# Side-chain replacements in a minibinder against a Chionoecetes opilio protein

The target was general transcription factor II-I repeat domain-containing protein 2 from Chionoecetes opilio.

Target sequence, possibly a single domain: MASNVLSTLRERCQGVRYFSLALDESTDVKDTAQLVIFFRGVTDNLDVVEEFLQLVPLKGTTTGADVLCAVLKCVDEMGLDLAKLSAVTTDGAPAMVGSTKGFASLLTKHCRDLGHQQDIVRFHCIVH

Starting binder sequence: SDEEIEKFLEEMLDRIKERKELSSEELQEKVARAIVLVSSFYPDGENKDKRQSLIKELKKIVQN

Folding the sequences together gives this model.
Amino acid sequence: MASNVLSTLRERCQGVRYFSLALDESTDVKDTAQLVIFFRGVTDNLDVVEEFLQLVPLKGTTTGADVLCAVLKCVDEMGLDLAKLSAVTTDGAPAMVGSTKGFASLLTKHCRDLGHQQDIVRFHCIVH
Amino acid sequence: SDEEIEKFLEEMLDRIKERKELSSEELQEKVARAIVLVSSFYPDGENKDKRQSLIKELKKIVQN
């Protein structure tokens, strides 16, 4: 049952023409910080796909590189194509928006290092 | 801010509408990318009407 739900989720997300990722930090009942990863995409028919992807526990001090690692792992597990990534939304924390070591900057560099030349629109606002 | 986001989206829509000489495929791509941005800017239910209005306007661009 759970594997059928996951494979359906992958198919919907892999079927989009372009997508964005939205990252938000939340706190559970035990005050443990968690990274929430949301997916928004558009199909060839211009239909919007919105899915919650993962809740990733954050341990200790979280850097932009730690966030990048978690996002890249999520992208890989979902079989998503980074060439289709058009936008990222984060909160305004230094780990997210820092100019050289922030997640958004590191992600942009990572995509360029892979040869993807798309412009990734980056903005920071609260996403829920 | 919401005002900055709305100005950004309105300018984007105007630029897409002004690109009369784009091929159908190029226009479709720009519209698809714009729809992703609109859905990302307006993810919650309080902005449902703004989101749907902008997406409808974008879809009309490729239908004409």

All structures and outcomes described here were predicted by computation, and none was measured.

## Trial 1

Replacing binder Glu25 to Asp and Arg51 to Ile weakened the modelled interaction. Arg51, in helix 3, had formed a salt bridge with target Glu50, despite lying near the like-charged target Arg40. Uncharged Ile51 made no lasting contact, and Asp25 in helix 2 lost a marginal touch with target Arg17. The missing salt bridge was a plausible cause, but neither replacement was tested alone.

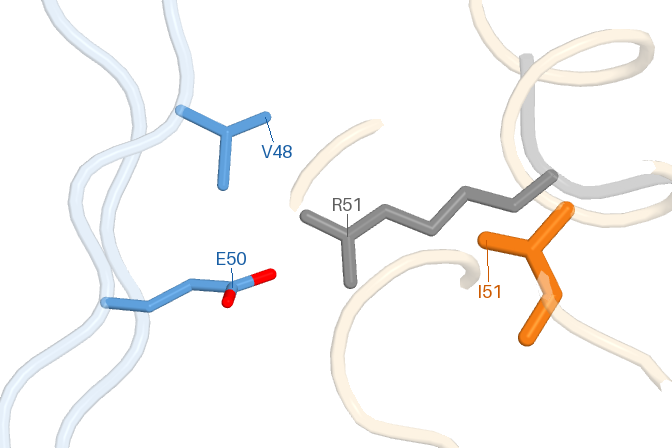
Binder Arg51 to Ile beside target Val48 and Glu50, with the old side chain gray, the new one orange and target residues blue. Dashes in these pictures mark polar contacts in a single prediction; the discussion ignores those that don't recur across predictions.

## Trial 2

With Val36 to Ala and Lys59 to Arg, the design was expected to be a weaker binder than the start. Val36, in helix 2, had rested against target Tyr18, Phe19, Ser20, Gly41 and Val42, while Lys59 in helix 3 had contacted target Leu46 and hydrogen-bonded to its backbone. The variant could not be placed reliably, so an underfilled space around alanine remained only a possible explanation.

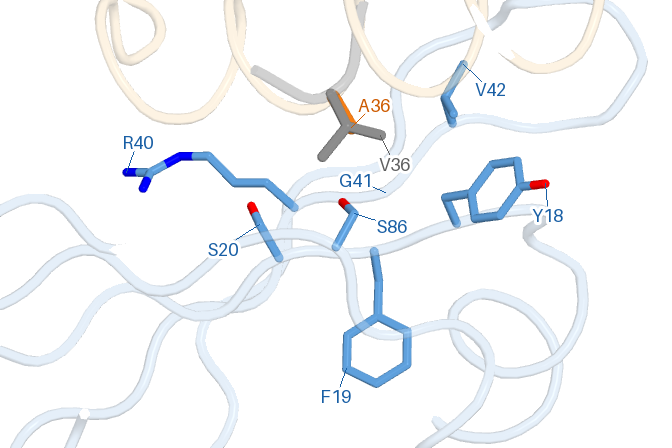
Binder Val36 to Ala among target Tyr18, Phe19, Ser20 and Val42.

## Trial 3

Gln28 to Ala and Val31 to Tyr, both in binder helix 2, made the modelled interaction much weaker. Gln28 had hydrogen-bonded to the backbone of target Asp44, and Val31 had grazed target Leu46. Alanine has no hydrogen-bonding side chain and tyrosine may have been too bulky, but the predicted complex was too uncertain to confirm either cause. The starting design was retained.

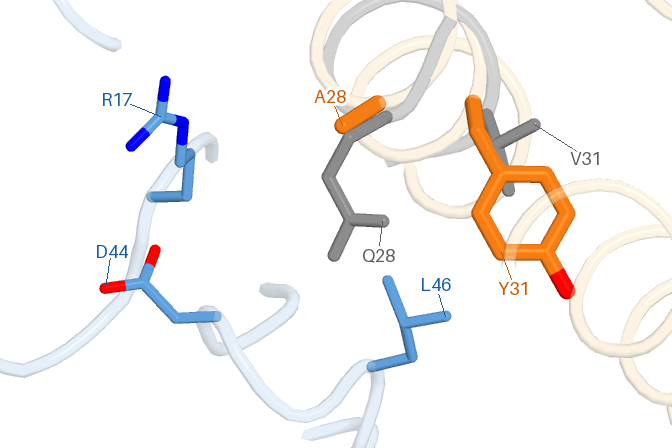
Binder Gln28 to Ala and Val31 to Tyr near target Arg17, Asp44 and Leu46.

## Trial 4

Val36 to Leu and Ser39 to Ile, both in binder helix 2, made the modelled interaction stronger. Leu36 kept valine's neighbours and also reached target Arg40. Ser39 had only brushed target Arg40 and Val48, whereas Ile39 packed against both. The larger nonpolar side chains probably covered the target's strands more fully, and both were carried forward.

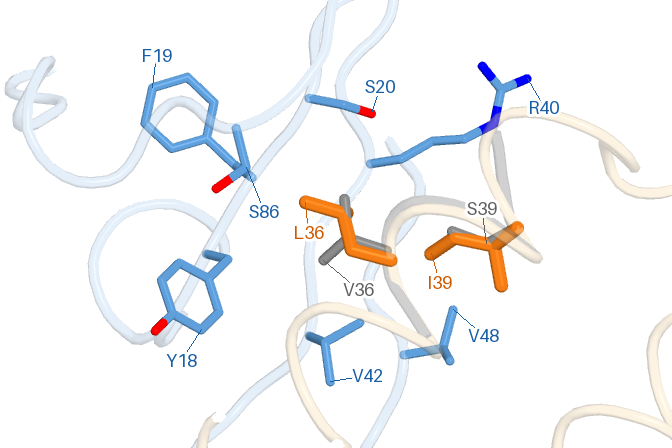
Binder Val36 to Leu and Ser39 to Ile with target Tyr18, Arg40, Val42 and Val48.

## Trial 5

Binder Ile35 to Leu left predicted binding about level with the best design so far. Either side chain reached from helix 2 to target Val42 and Leu46, suggesting that this hydrophobic patch tolerated different branching. Ile35 stayed.

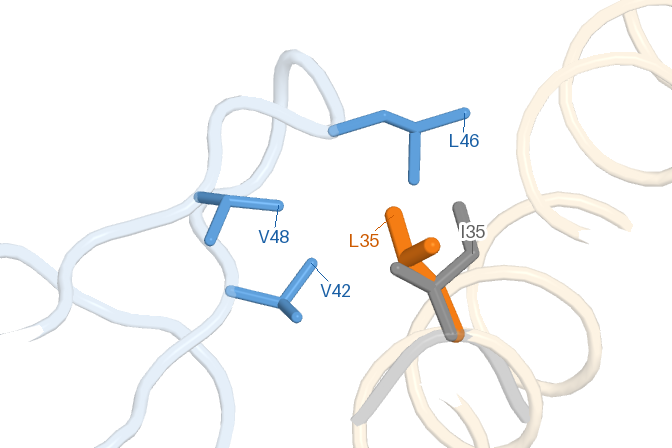
Binder Ile35 to Leu facing target Val42, Leu46 and Val48.

## Trial 6

After Val62 to Ile in binder helix 3, the modelled interaction was essentially unchanged. Even with an extra carbon, the side chain only skimmed target Leu46. Elsewhere, binder Glu29 lost its packing against target Arg17. The replacement was dropped.

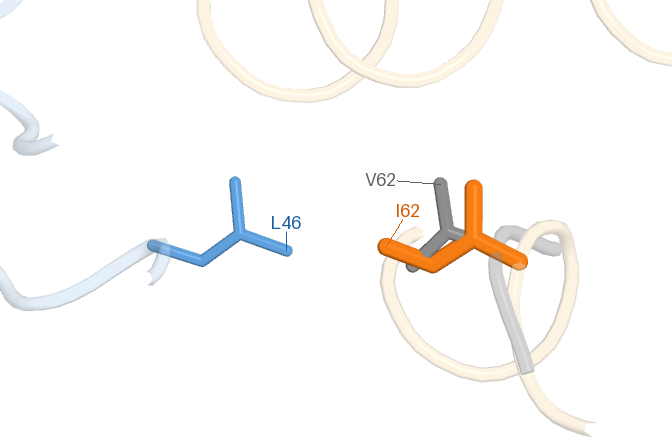
Binder Val62 to Ile near target Leu46.

## Trial 7

Pairing binder Leu36 to Val with Val62 to Ile made little difference to predicted binding, and neither was kept. Val36 lost target Arg40 and Gly41, while Ile62 now settled against target Leu46. Binder Gln28 also lost its hydrogen bond, and binder Val31 its packing. Since Ile62 alone had been neutral, this hinted that Ile39 had supplied much of the gain in trial 4.

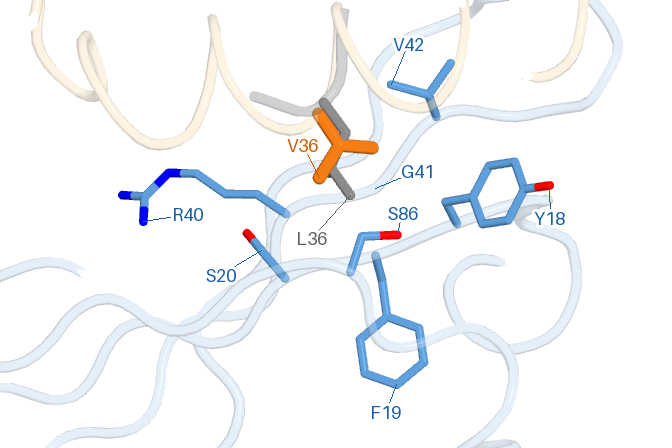
Binder Leu36 to Val among target Tyr18, Arg40, Gly41 and Val42.

## Trial 8

Arg33 to Tyr in helix 2 gave a design expected to be a stronger binder. Arginine had lain against target Tyr18 and hydrogen-bonded to the backbone of target Asp119. Tyrosine gave up that bond but packed against both target Tyr18 and Ser86.

Nearby, binder Leu36 shifted from target Arg40 to Ser86, binder Leu37 reached target Phe123, and binder Ser40 gained a backbone hydrogen bond with target Thr89. The neutral ring may have helped the helix sit more snugly. This became the best design so far.

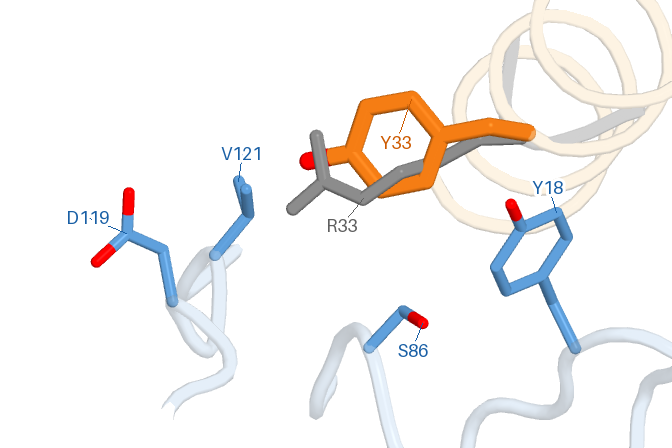
Binder Arg33 to Tyr with target Tyr18, Ser86, Asp119 and Val121.

## Trial 9

Binder Ile39 to Glu weakened the modelled interaction. Glutamate still touched target Val48, but no longer packed against target Arg40 and brought a negative charge near target Glu50. The salt bridge between binder Arg51 and that glutamate also disappeared. Repulsion and poorer packing were the likely costs, and Ile39 was retained.

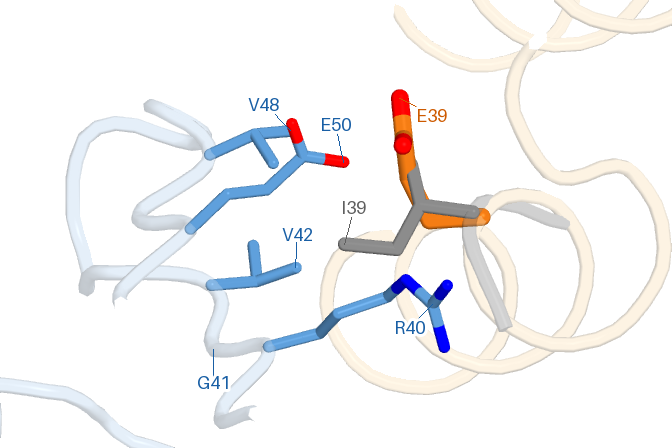
Binder Ile39 to Glu beside target Arg40, Val48 and Glu50.

## Trial 10

With Ala32 to Val and Tyr33 to Leu in helix 2, the binder was expected to bind about as well as the best design so far. Val32 added target Arg17 and Val42 to alanine's contact with target Tyr18. Leu33 kept target Tyr18 but lost Ser86, and binder Ser40 lost its bond with target Thr89. Gains and losses may have cancelled, and the pair was set aside.

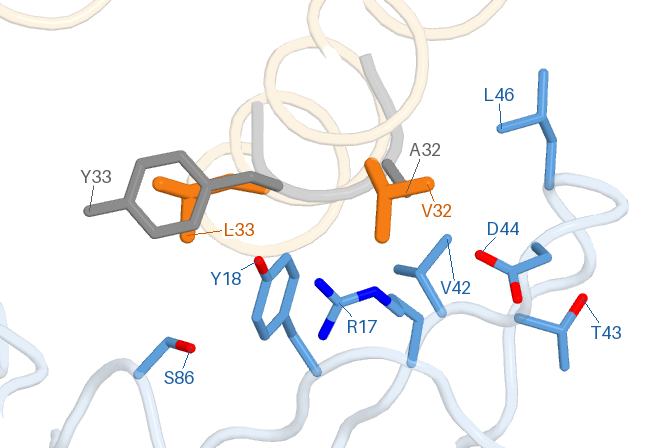
Binder Ala32 to Val and Tyr33 to Leu near target Arg17, Tyr18, Val42 and Ser86.

## Trial 11

Together, binder Arg19 to Asp and Ile35 to Met strengthened the modelled interaction, and both were carried forward. Position 19, in a loop, had no stable target contact before or after, and Met35 met target Val42 and Leu46 just as isoleucine had. The contacts therefore did not explain the gain. Methionine's flexibility or the loop's reversed charge might have contributed.

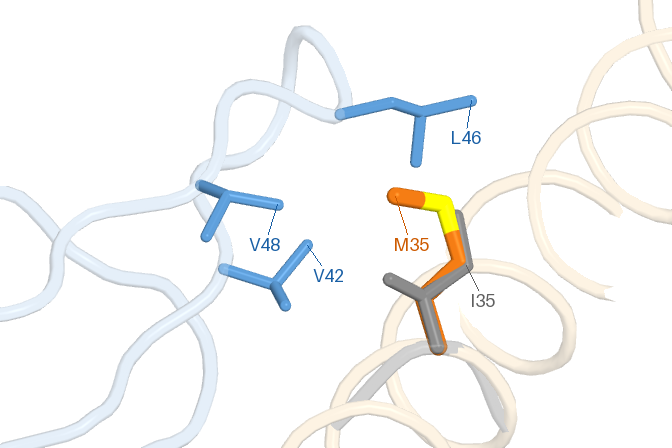
Binder Ile35 to Met facing target Val42, Leu46 and Val48.

## Trial 12

Met35 to Arg and Leu37 to Arg produced what was expected to be a much weaker binder. In the best design so far, Met35 covered target Val42 and Leu46, and Leu37 covered target Val121 and Phe123. No dependable arrangement emerged for the variant. Both patches are hydrophobic, so the cost of burying charge at either was a reasonable explanation.

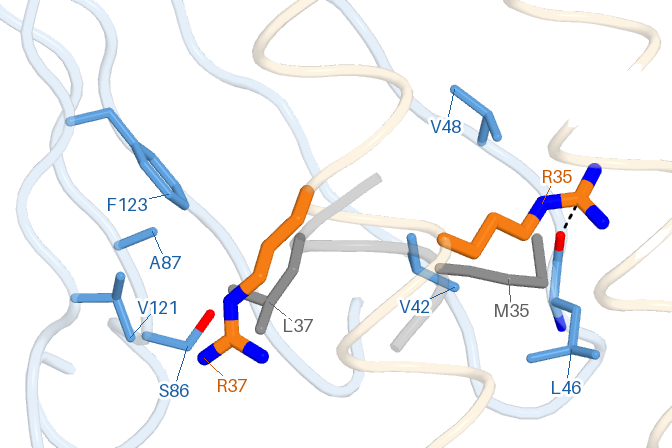
Binder Met35 to Arg and Leu37 to Arg with target Val42, Leu46, Val121 and Phe123.

## Trial 13

Binder Glu29 to Asp and Glu46 to Lys left the modelled interaction about the same. In helix 2, Asp29 turned glancing contacts into a salt bridge with target Arg17 and a hydrogen bond and packing with target Tyr18. Lys46, in a loop, newly reached target Val127. The added contacts brought no clear benefit, perhaps because water competes for polar groups, and neither replacement was adopted.

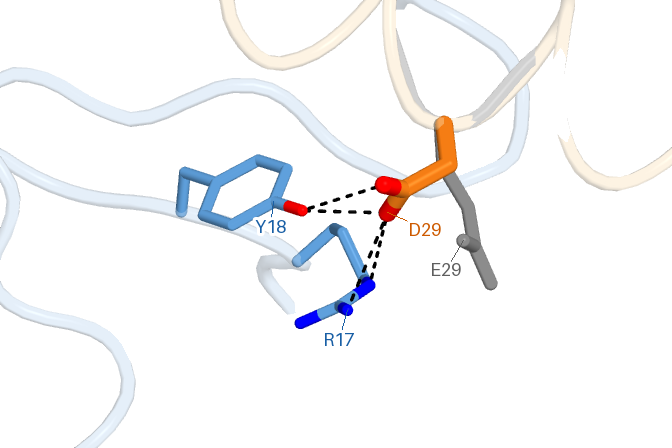
Binder Glu29 to Asp beside target Arg17 and Tyr18.

## Trial 14

After binder Leu37 to Thr and Arg51 to Lys, the modelled interaction became much weaker than in the best design so far. The smaller, more polar Thr37 kept target Phe123 but lost Val121, while Lys51 preserved the salt bridge with target Glu50. Reduced hydrophobic packing at position 37 seemed the likelier cause, although the two effects were not separated.

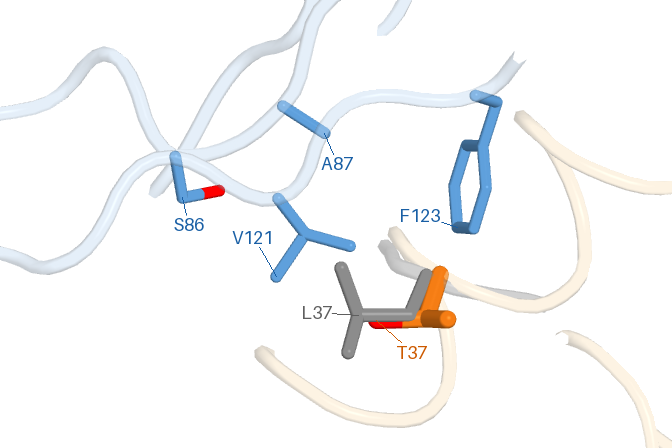
Binder Leu37 to Thr near target Ser86, Ala87, Val121 and Phe123.

## Trial 15

The design carrying Ile39 to Glu and Lys59 to Tyr was expected to be a weaker binder, and was discarded. Tyr59 kept contact with target Leu46 and added a hydrogen bond to its backbone. As in trial 9, however, Glu39 sat near target Glu50 and binder Arg51 lost its salt bridge, again suggesting a misplaced negative charge.

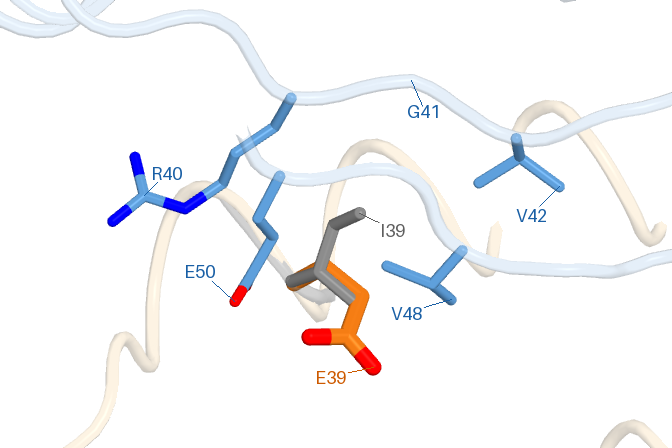
Binder Ile39 to Glu with target Arg40, Val48 and Glu50.

## Trial 16

Glu10 to Gln in binder helix 1 had no appreciable effect on predicted binding. Neither side chain engaged the target steadily, which probably explained why removing the charge mattered so little. Glu10 stayed.

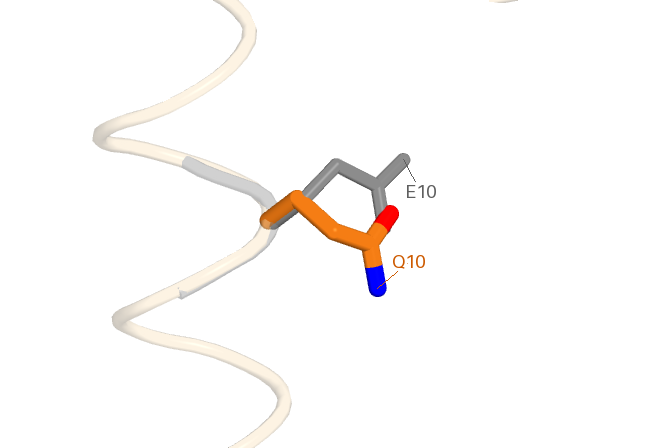
Binder Glu10 to Gln, with no target residue near enough to draw.

## The final design and what the predictions favored

The best design overall came from trial 11 and carried Arg19 to Asp, Arg33 to Tyr, Ile35 to Met, Val36 to Leu and Ser39 to Ile. It was expected to be a much stronger binder than the start, and its interface was predicted with confidence.

Final binder sequence: SDEEIEKFLEEMLDRIKEDKELSSEELQEKVAYAMLLVISFYPDGENKDKRQSLIKELKKIVQN

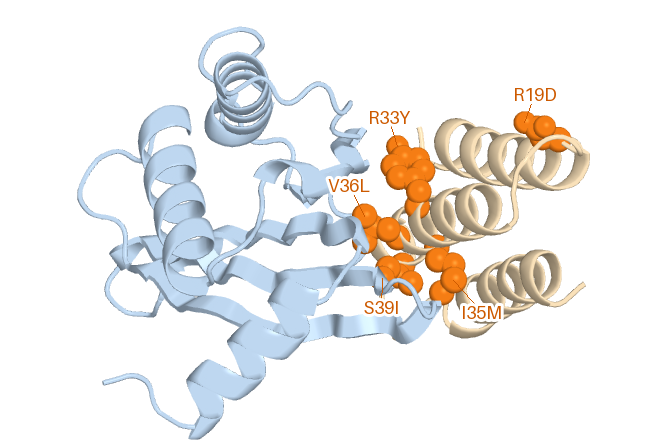
The final complex, with the target pale blue, the binder pale orange and side chains that differ from the start as orange spheres.

The predictions favored a largely nonpolar helix 2 laid across the target's strands. Binder position 39 preferred isoleucine against target Arg40 and Val48, and position 33 preferred tyrosine to arginine against target Tyr18 and Ser86. Leucine or valine suited position 36, over target Tyr18, Phe19, Ser20 and Val42. Methionine, isoleucine or leucine suited position 35, against target Val42 and Leu46, and leucine suited position 37, against target Val121 and Phe123.

Around this core, binder Ile5 and Phe41 met target Phe123, and binder Val31 and Lys59 met target Leu46. Polar links joined binder Gln28, Ser40 and Arg51 to the target's Asp44 backbone, Ser20 and Glu50, respectively.

The best-supported choice to avoid was glutamate at binder position 39. On evidence from paired replacements only, the predictions also disfavored arginines at 35 and 37, small side chains at 36 or 37, alanine at 28 with tyrosine at 31, and replacing Arg51.